Scientist: The residue that stands out on this target is a methionine on a helix, with two valines one turn further along. The target is a Nif11-like leader peptide family protein from Methanomicrobia, and the binder is a small helical protein of 76 residues.
Target sequence: MATKEELNRLVGKVLSDDAFRKEFIEDPVAAAKKEGIDLTPDQAEVLKSIDTASMSEVVEKVASKTCVARYGV
Starting binder: HEEEEEASEEDRELIREIKRVMLRIADKHGLPDEVKRRLREIAKNYRSPHVVFKRMLYIVLPNLLKLALERRAAKQ

The predicted pose of the binder on its target:
Amino acid sequence: MATKEELNRLVGKVLSDDAFRKEFIEDPVAAAKKEGIDLTPDQAEVLKSIDTASMSEVVEKVASKTCVARYGV
Amino acid sequence: HEEEEEASEEDRELIREIKRVMLRIADKHGLPDEVKRRLREIAKNYRSPHVVFKRMLYIVLPNLLKLALERRAAKQ
Repeated sequence: MATKEELNRLVGKVLSDDAFRKEFIEDPVAAAKKEGIDLTPDQAEVLKSIDTASMSEVVEKVASKTCVARYGV
Repeated sequence: HEEEEEASEEDRELIREIKRVMLRIADKHGLPDEVKRRLREIAKNYRSPHVVFKRMLYIVLPNLLKLALERRAAKQ
């Protein structure tokens, strides 16, 4: 079962890593496994039941906000 | 200073979007009103979209997992 600290690491990586974020949105179980996080079948079912379209829009906006550097240098 | 003004307004809008998404998930899965109350408090108490997202997710995910386990037990 994924621990609170493992979930925190997963969320942090989704927000900071564009390639990982895309993988996570497409297949969160596989992406978590690449990070060494073994989701139980129940955890996997919950993640798959989340409204992925609404979640991915929000995640991308949050990631853009926290990782955006000034572009006009 | 447009960048600071836009960031502040974007931050508020993004927090509202995060709240809306998390409340929709809570409603879809029938989470208790107490969970929804905590989500609304987080949206009011924190000014960083990053912090709001993480804190709300830490509430929503464990509650969804608890419900999934209860549903499997009832099915058996």
What meets that methionine, M55, at the start?

Colleague: In the starting model, the binder's M22 on helix 1 and F53 on helix 3 both rest against the target's M55. F53 also reaches the target's V11, V58 and V59, so this is a greasy patch. Charge sits at the edges: the binder's D11 and E17 pair with the target's K65 and K61, and its R72 pairs with the target's D42 and E45. All of this, structures and binding effects alike, is computed by structure prediction; none of it has been measured in a laboratory.

Scientist: The starting binder is the first incumbent, then. Take L69E, late in helix 3. Where does that design land relative to it?

Colleague: Above it, by prediction, so L69E is carried forward. L69 lies against the target's D42, while E69 only lightly meets the target's T40 and Q43. Perhaps a leucine gains little beside an acidic residue, though the new contacts are too thin to prove it.

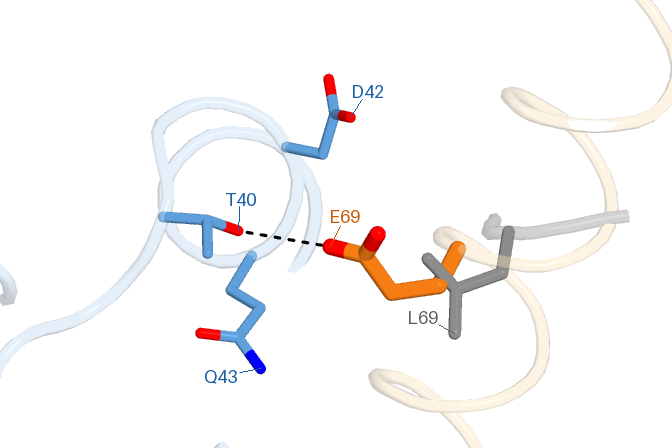
Close-up of L69E, with the old side chain in gray, the new one in orange and the target's T40, D42 and Q43 in blue. Here and below, any dashes link polar atoms that lie close in one sampled model; a bond that most other predictions lack is treated as absent in the text.

Scientist: Next, three substitutions together: V21E on helix 1, with P49A and K54Y on helix 3. What happens to binding?

Colleague: It is predicted to get weaker, and the incumbent stays. V21 sits on the target's S54 and V58, K54 lies along the target's V11 and L15, and P49 just meets the target's V62. The new side chains have no dependable placement, so their contacts can't be read. A charge replacing V21's greasy contact may hurt, but the three changes can't be separated.

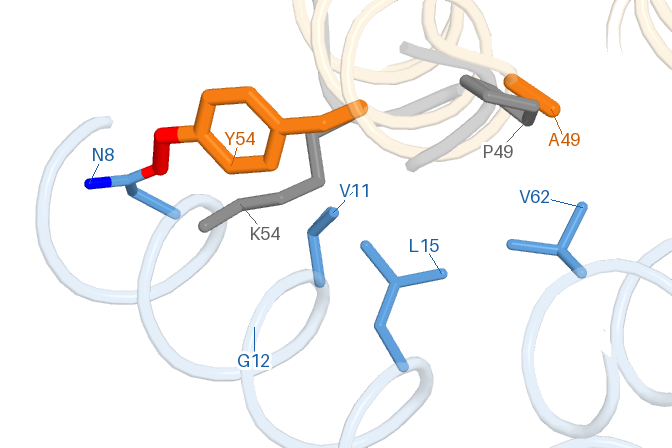
Close-up of K54Y and P49A, with the target's N8, V11, G12, L15 and V62.

Scientist: What would you expect from F53Q with K54D, neighbors on helix 3?

Colleague: Expect weaker binding, likely; the incumbent holds. F53 covers the target's V11, L15, M55, V58 and V59, and K54 shares V11 and L15. Again the new placements aren't reliable. Both substitutions put more polar or oppositely charged groups by a greasy patch, which plausibly costs binding, but the blame can't be divided.

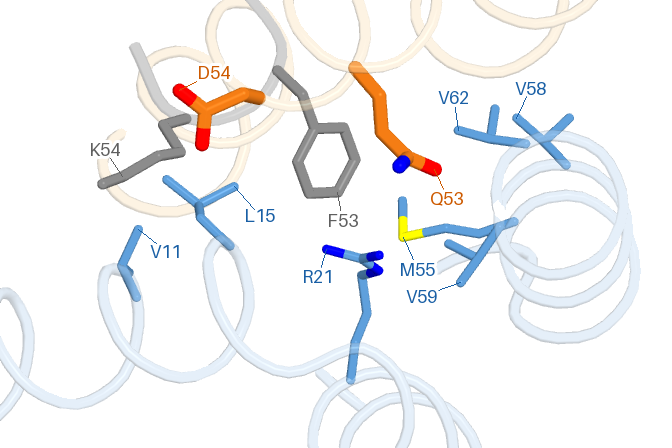
Close-up of F53Q and K54D, with the target's V11, L15, R21, M55, V58, V59 and V62.

Scientist: And K54H alone? Where does it land relative to the incumbent?

Colleague: Above it, as modelled, so H54 is kept. It still rests on the target's V11 and L15, as K54 did, and adds a hydrogen bond to the target's N8. A side chain that is both aromatic and polar probably suits this mixed spot. Nearby, the binder's Y58 now also meets the target's L7, and L65 gains the target's L39 and a backbone hydrogen bond to Q43.

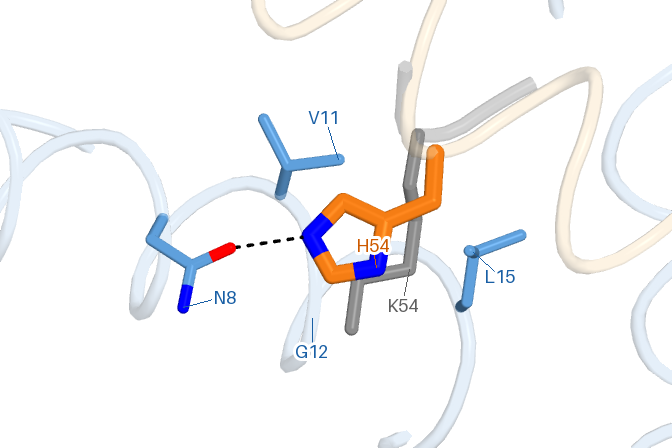
Close-up of K54H, with the target's N8, V11, G12 and L15.

Scientist: Now E3Q and E5L, near the start of helix 1. What happens to binding if we go with both?

Colleague: It improves, by prediction, and both are carried forward. The contacts don't explain why: neither position steadily touches the target before or after. The one gain is elsewhere, where the binder's L57 now reaches the target's M55. Neither substitution can be credited alone.

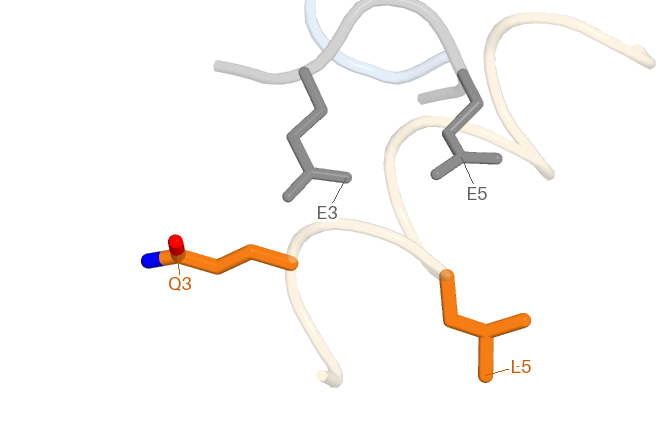
Close-up of E3Q and E5L, the old binder laid onto the new pose, with no target residue close enough to be drawn.

Scientist: What would you expect of D11E on helix 1 with P62E on helix 3?

Colleague: Expect stronger binding, probably; this pair becomes part of the incumbent. D11 has lost its steady contact in the incumbent's model, whereas E11 lies against the target's K65, where opposite charges should suit each other. E62 keeps P62's contact with the target's L7. The binder's E17 also picks up the target's V58. Which substitution matters more is unknown.

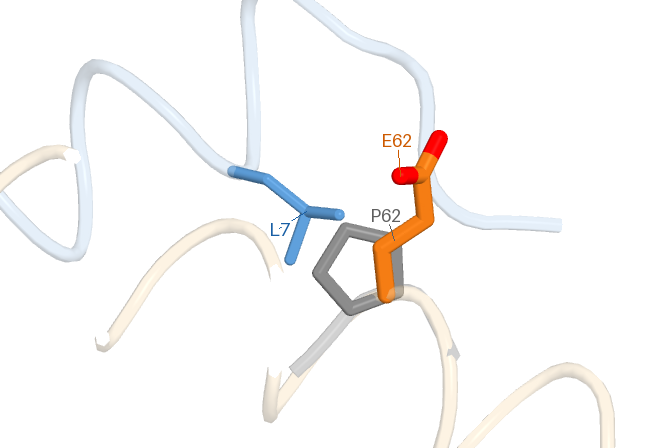
Close-up of P62E, with the target's L7.

Scientist: Three at once: A7P on helix 1, and H50R and L64I on helix 3. Where does that design land?

Colleague: About on par, by prediction, so the incumbent stays. Position 7 touches nothing on the target either way. R50 keeps H50's contact with the target's L15 but loses V62, and I64 holds the target's V46 and I50 just as L64 did. The binder's I25 and H29 gain I50, while L65 gives up L47 and A68 gives up D42, so gains and losses may roughly cancel.

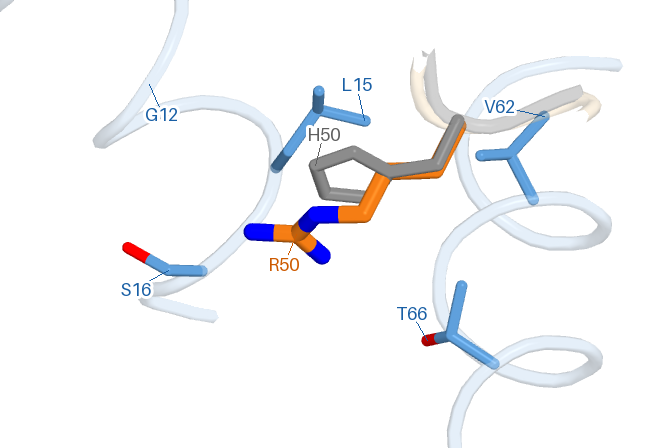
Close-up of H50R, with the target's G12, L15, S16, V62 and T66.

Scientist: What happens to binding with F53P by itself?

Colleague: It is predicted to get far weaker, and the incumbent stays. F53 spans the target's L15, M55, V59 and V62; P53 keeps only V62. The likeliest reason is the lost bulk of the aromatic ring. The binder's M22 moves onto the target's M55, and H54 and Y58 gain contacts with N8 and V11, yet that doesn't make up for it.

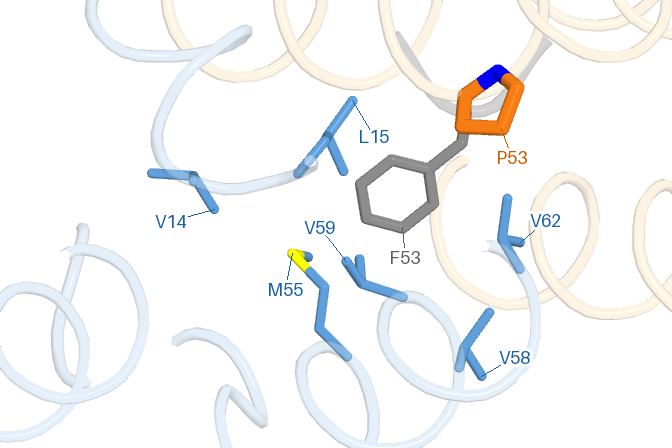
Close-up of F53P, with the target's V14, L15, M55, V58, V59 and V62.

Scientist: What would you expect from E11D and H29K, both on helix 1?

Colleague: Expect roughly unchanged binding; the incumbent remains. D11 forms a salt bridge with the target's K65, which E11 already lay against. K29 stays on the target's S49, as H29 did, and adds hydrogen bonds to its side chain and backbone. The added polar contacts bring no predicted gain, perhaps because this edge is open to water.

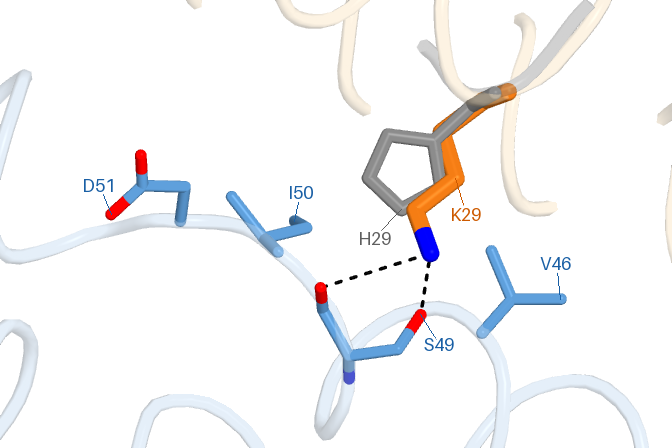
Close-up of H29K, with the target's V46, S49, I50 and D51.

Scientist: Back to position 54, with H54Y. Where does it land relative to the incumbent?

Colleague: On par, in the predictions, so H54 stays. Y54 keeps the hydrogen bond to the target's N8 and the contact with V11 and L15, and adds G12. The binder's Y58 lets go of the target's K4. Tyrosine, also aromatic and polar, seems able to do histidine's job here.

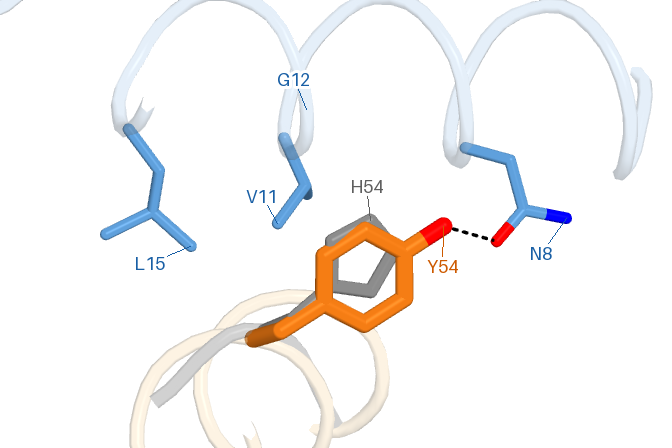
Close-up of H54Y, with the target's N8, V11, G12 and L15.

Scientist: L64I was in an earlier trio. What happens to binding if it goes in alone?

Colleague: Nothing much; it's predicted to be roughly unchanged, and the incumbent stays. I64 meets the same target residues as L64, V46 and I50. The two side chains are equally greasy and equal in size, which probably explains it. The binder's I25 and H29 gain I50, and L65 loses L47.

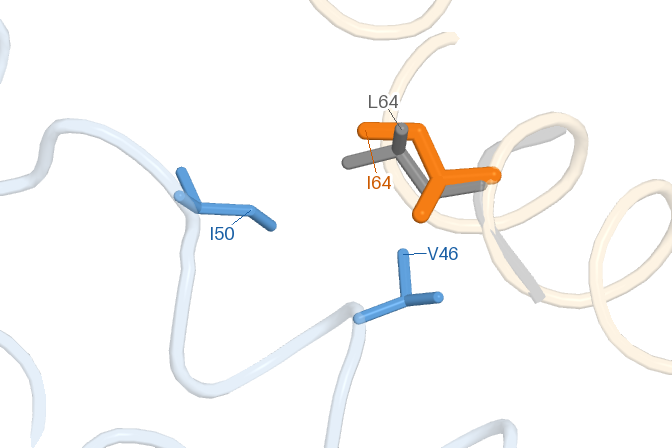
Close-up of L64I, with the target's V46 and I50.

Scientist: What would you expect from Y58S with L65G, both on helix 3?

Colleague: Expect far weaker binding; the incumbent stays. Y58 lies over the target's K4, L7 and N8, and S58 only grazes that area. L65 rests on the target's Q43 and L47, and G65 has almost nothing to offer Q43. The binder's E69 also loses a hydrogen bond to the target's T40. Two large side chains shrinking at once is a likely cause, though their shares are unknown.

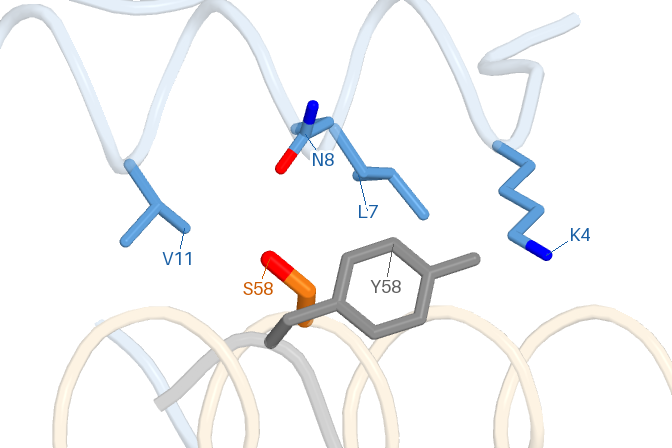
Close-up of Y58S, with the target's K4, L7, N8 and V11.

Scientist: I25L, on helix 1: where does it land?

Colleague: On par, by prediction, so I25 stays. I25 lightly meets the target's I50, D51 and M55; L25 sits against D51 instead, and the binder's V21 loses the target's S54. The contact was slight to begin with, so little was probably at stake.

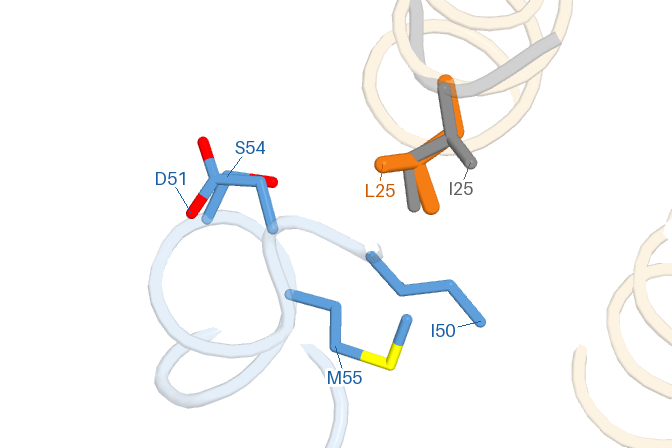
Close-up of I25L, with the target's I50, D51, S54 and M55.

Scientist: Now E11Y on helix 1 with Y58L and K75R on helix 3. What happens to binding?

Colleague: It improves, by prediction, and all three are carried forward. Y11 still lies against the target's K65, and the binder's E10 now joins it there. L58 keeps the target's L7 and N8 but gives up K4. R75 forms a salt bridge with the target's D42, which K75 only brushed. That added charge pairing may help, but the trio can't be untangled.

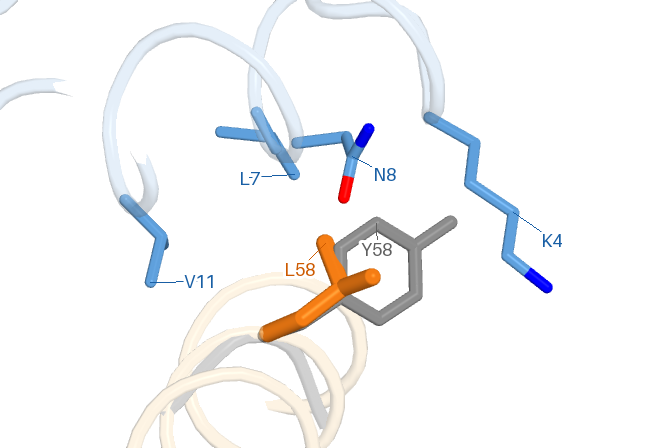
Close-up of Y58L, with the target's K4, L7, N8 and V11.

Scientist: With Y11 in the incumbent, what would you expect from Y11D plus L61Y on helix 3?

Colleague: Expect far weaker binding; the incumbent stays. The local contacts don't explain it. D11 makes a salt bridge with the target's K65, and Y61 lies on the target's F24, L47 and I50, where L61 had only light touches. Elsewhere, the binder's E10 loses K65 and V21 loses M55. Tyrosine's extra size at 61 may be a poor fit, but that is a guess.

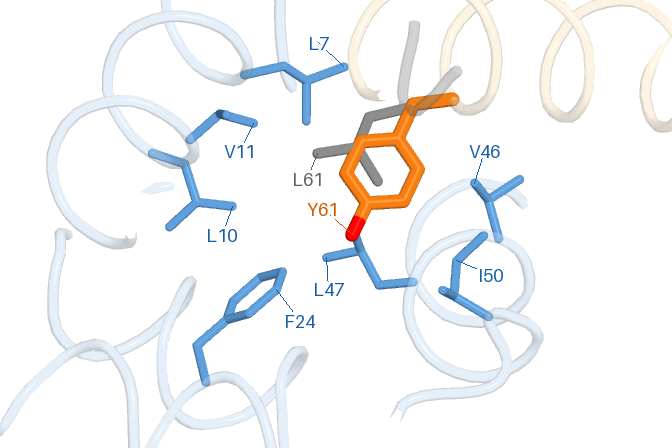
Close-up of L61Y, with the target's L7, L10, V11, F24, V46, L47 and I50.

Scientist: E17L on helix 1 with L57R on helix 3: where does that land?

Colleague: Far below the incumbent, by prediction, so neither is kept. L57 sits on the target's V11 and M55; R57 leaves them and hydrogen-bonds to N8. L17 keeps contact with the target's K61 but loses E17's salt bridge. The whole pose shifts too. A charged side chain replacing a greasy one at 57 is a plausible cause, not an isolated one.

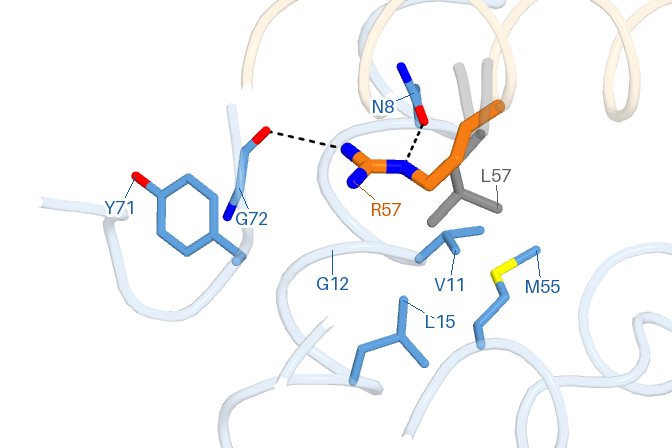
Close-up of L57R, with the target's N8, V11, G12, L15, M55, Y71 and G72.

Scientist: What happens to binding with E17N and F53Y?

Colleague: It is predicted to get weaker; the incumbent stays. N17 has no charge to pair with the target's K61 and only skims V58. Y53 holds the target's L15, V58 and V59 but drops M55 and V62. The binder's Y11 also loses K65. The missing charge may matter, but so may position 53.

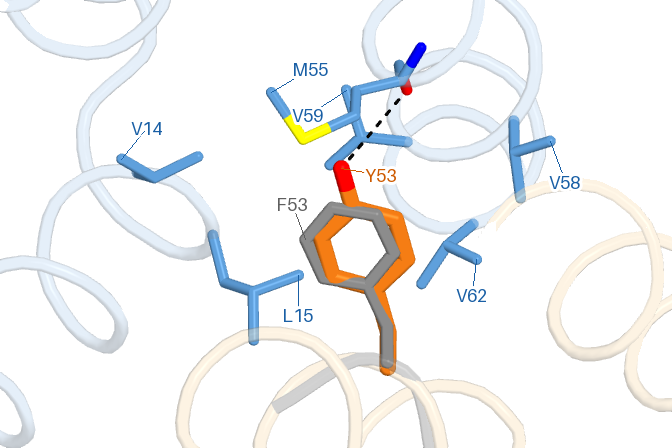
Close-up of F53Y, with the target's V14, L15, M55, V58, V59 and V62.

Scientist: What would you expect from Q3D and I25M, both on helix 1?

Colleague: Expect roughly unchanged binding, with the incumbent kept. Q3 only grazes the target's V73, and D3 touches nothing steadily. M25 rests on the target's I50 and M55, which I25 met lightly, while the binder's V21 loses M55 and L64 loses I50. One greasy side chain replaces another at 25, so a small effect is reasonable.

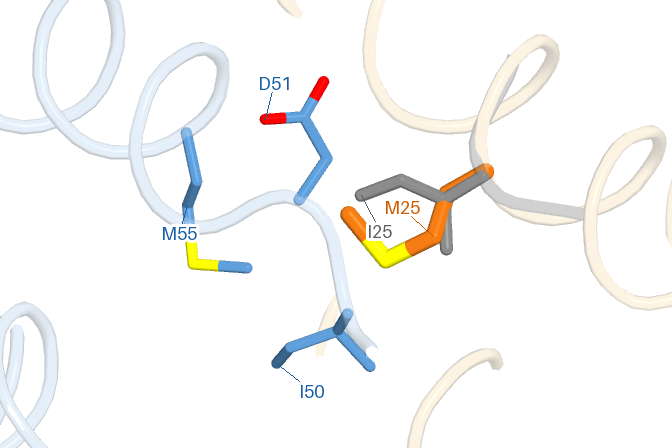
Close-up of I25M, with the target's I50, D51 and M55.

Scientist: And F53Y with L65H, both on helix 3? Where does that land?

Colleague: Far below the incumbent, by prediction, and it isn't kept. Y53 retains the target's L15, M55 and V59 but loses V58 and V62. L65 meets the target's L7, L39 and Q43 and has a backbone hydrogen bond to Q43; H65 gives all that up for M1. Losing a greasy side chain at 65 probably hurts, though F53Y is there as well.

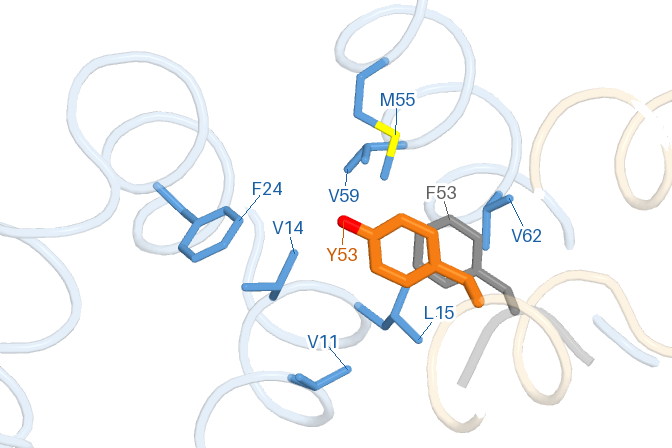
Close-up of F53Y, with the target's V11, V14, L15, F24, M55, V59 and V62.

Scientist: So which design is the overall best?

Colleague: The one that brought in E11Y, Y58L and K75R, on top of L69E, K54H, E3Q, E5L and P62E. It is predicted to bind far better than the starting binder, and its modelled interface is confident.
Final binder: HEQELEASEEYRELIREIKRVMLRIADKHGLPDEVKRRLREIAKNYRSPHVVFHRMLLIVLENLLKLAEERRAARQ

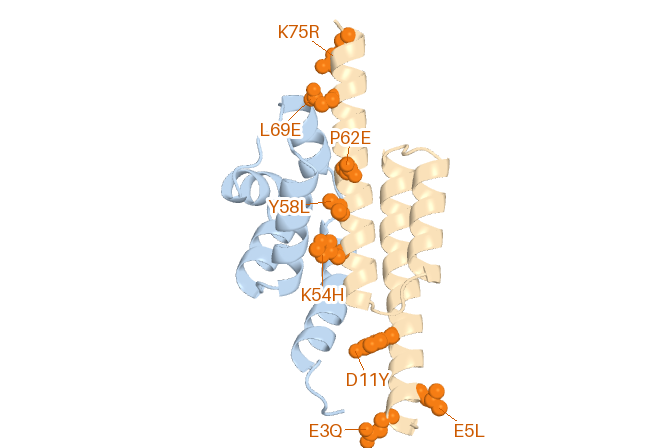
The whole final complex, with the target in pale blue, the binder in pale orange and the side chains that differ from the start as orange spheres.

Scientist: What does this target want from a binder, then?

Colleague: The predictions favor a greasy center with charges matched at the rim. At the center, keep phenylalanine at 53, against the target's L15, M55, V58, V59 and V62. Proline there fails on its own, and glutamine and tyrosine appear only in losing designs that carry other changes. Keep leucine at 57 and 65 too; arginine at 57, and glycine or histidine at 65, also fall in combinations.

Position 54 favors an aromatic side chain that can hydrogen-bond to the target's N8 while covering V11 and L15: histidine beats lysine, and tyrosine matches histidine. At 58, tyrosine and leucine both appear in strong designs, while serine appears in a poor one.

At the rim, acidic side chains at 10 and 17 suit the target's K65 and K61, and arginines at 72 and 75 suit D42. Position 69 favors glutamate over leucine. Position 11 is less settled, since aspartate, glutamate and tyrosine can all meet K65. Positions 25 and 64 tolerate swaps among similar greasy side chains.

What to avoid is shrinking or charging the central side chains. Be wary, with less certainty, of glutamate at 21 and tyrosine at 61, which were never tried alone.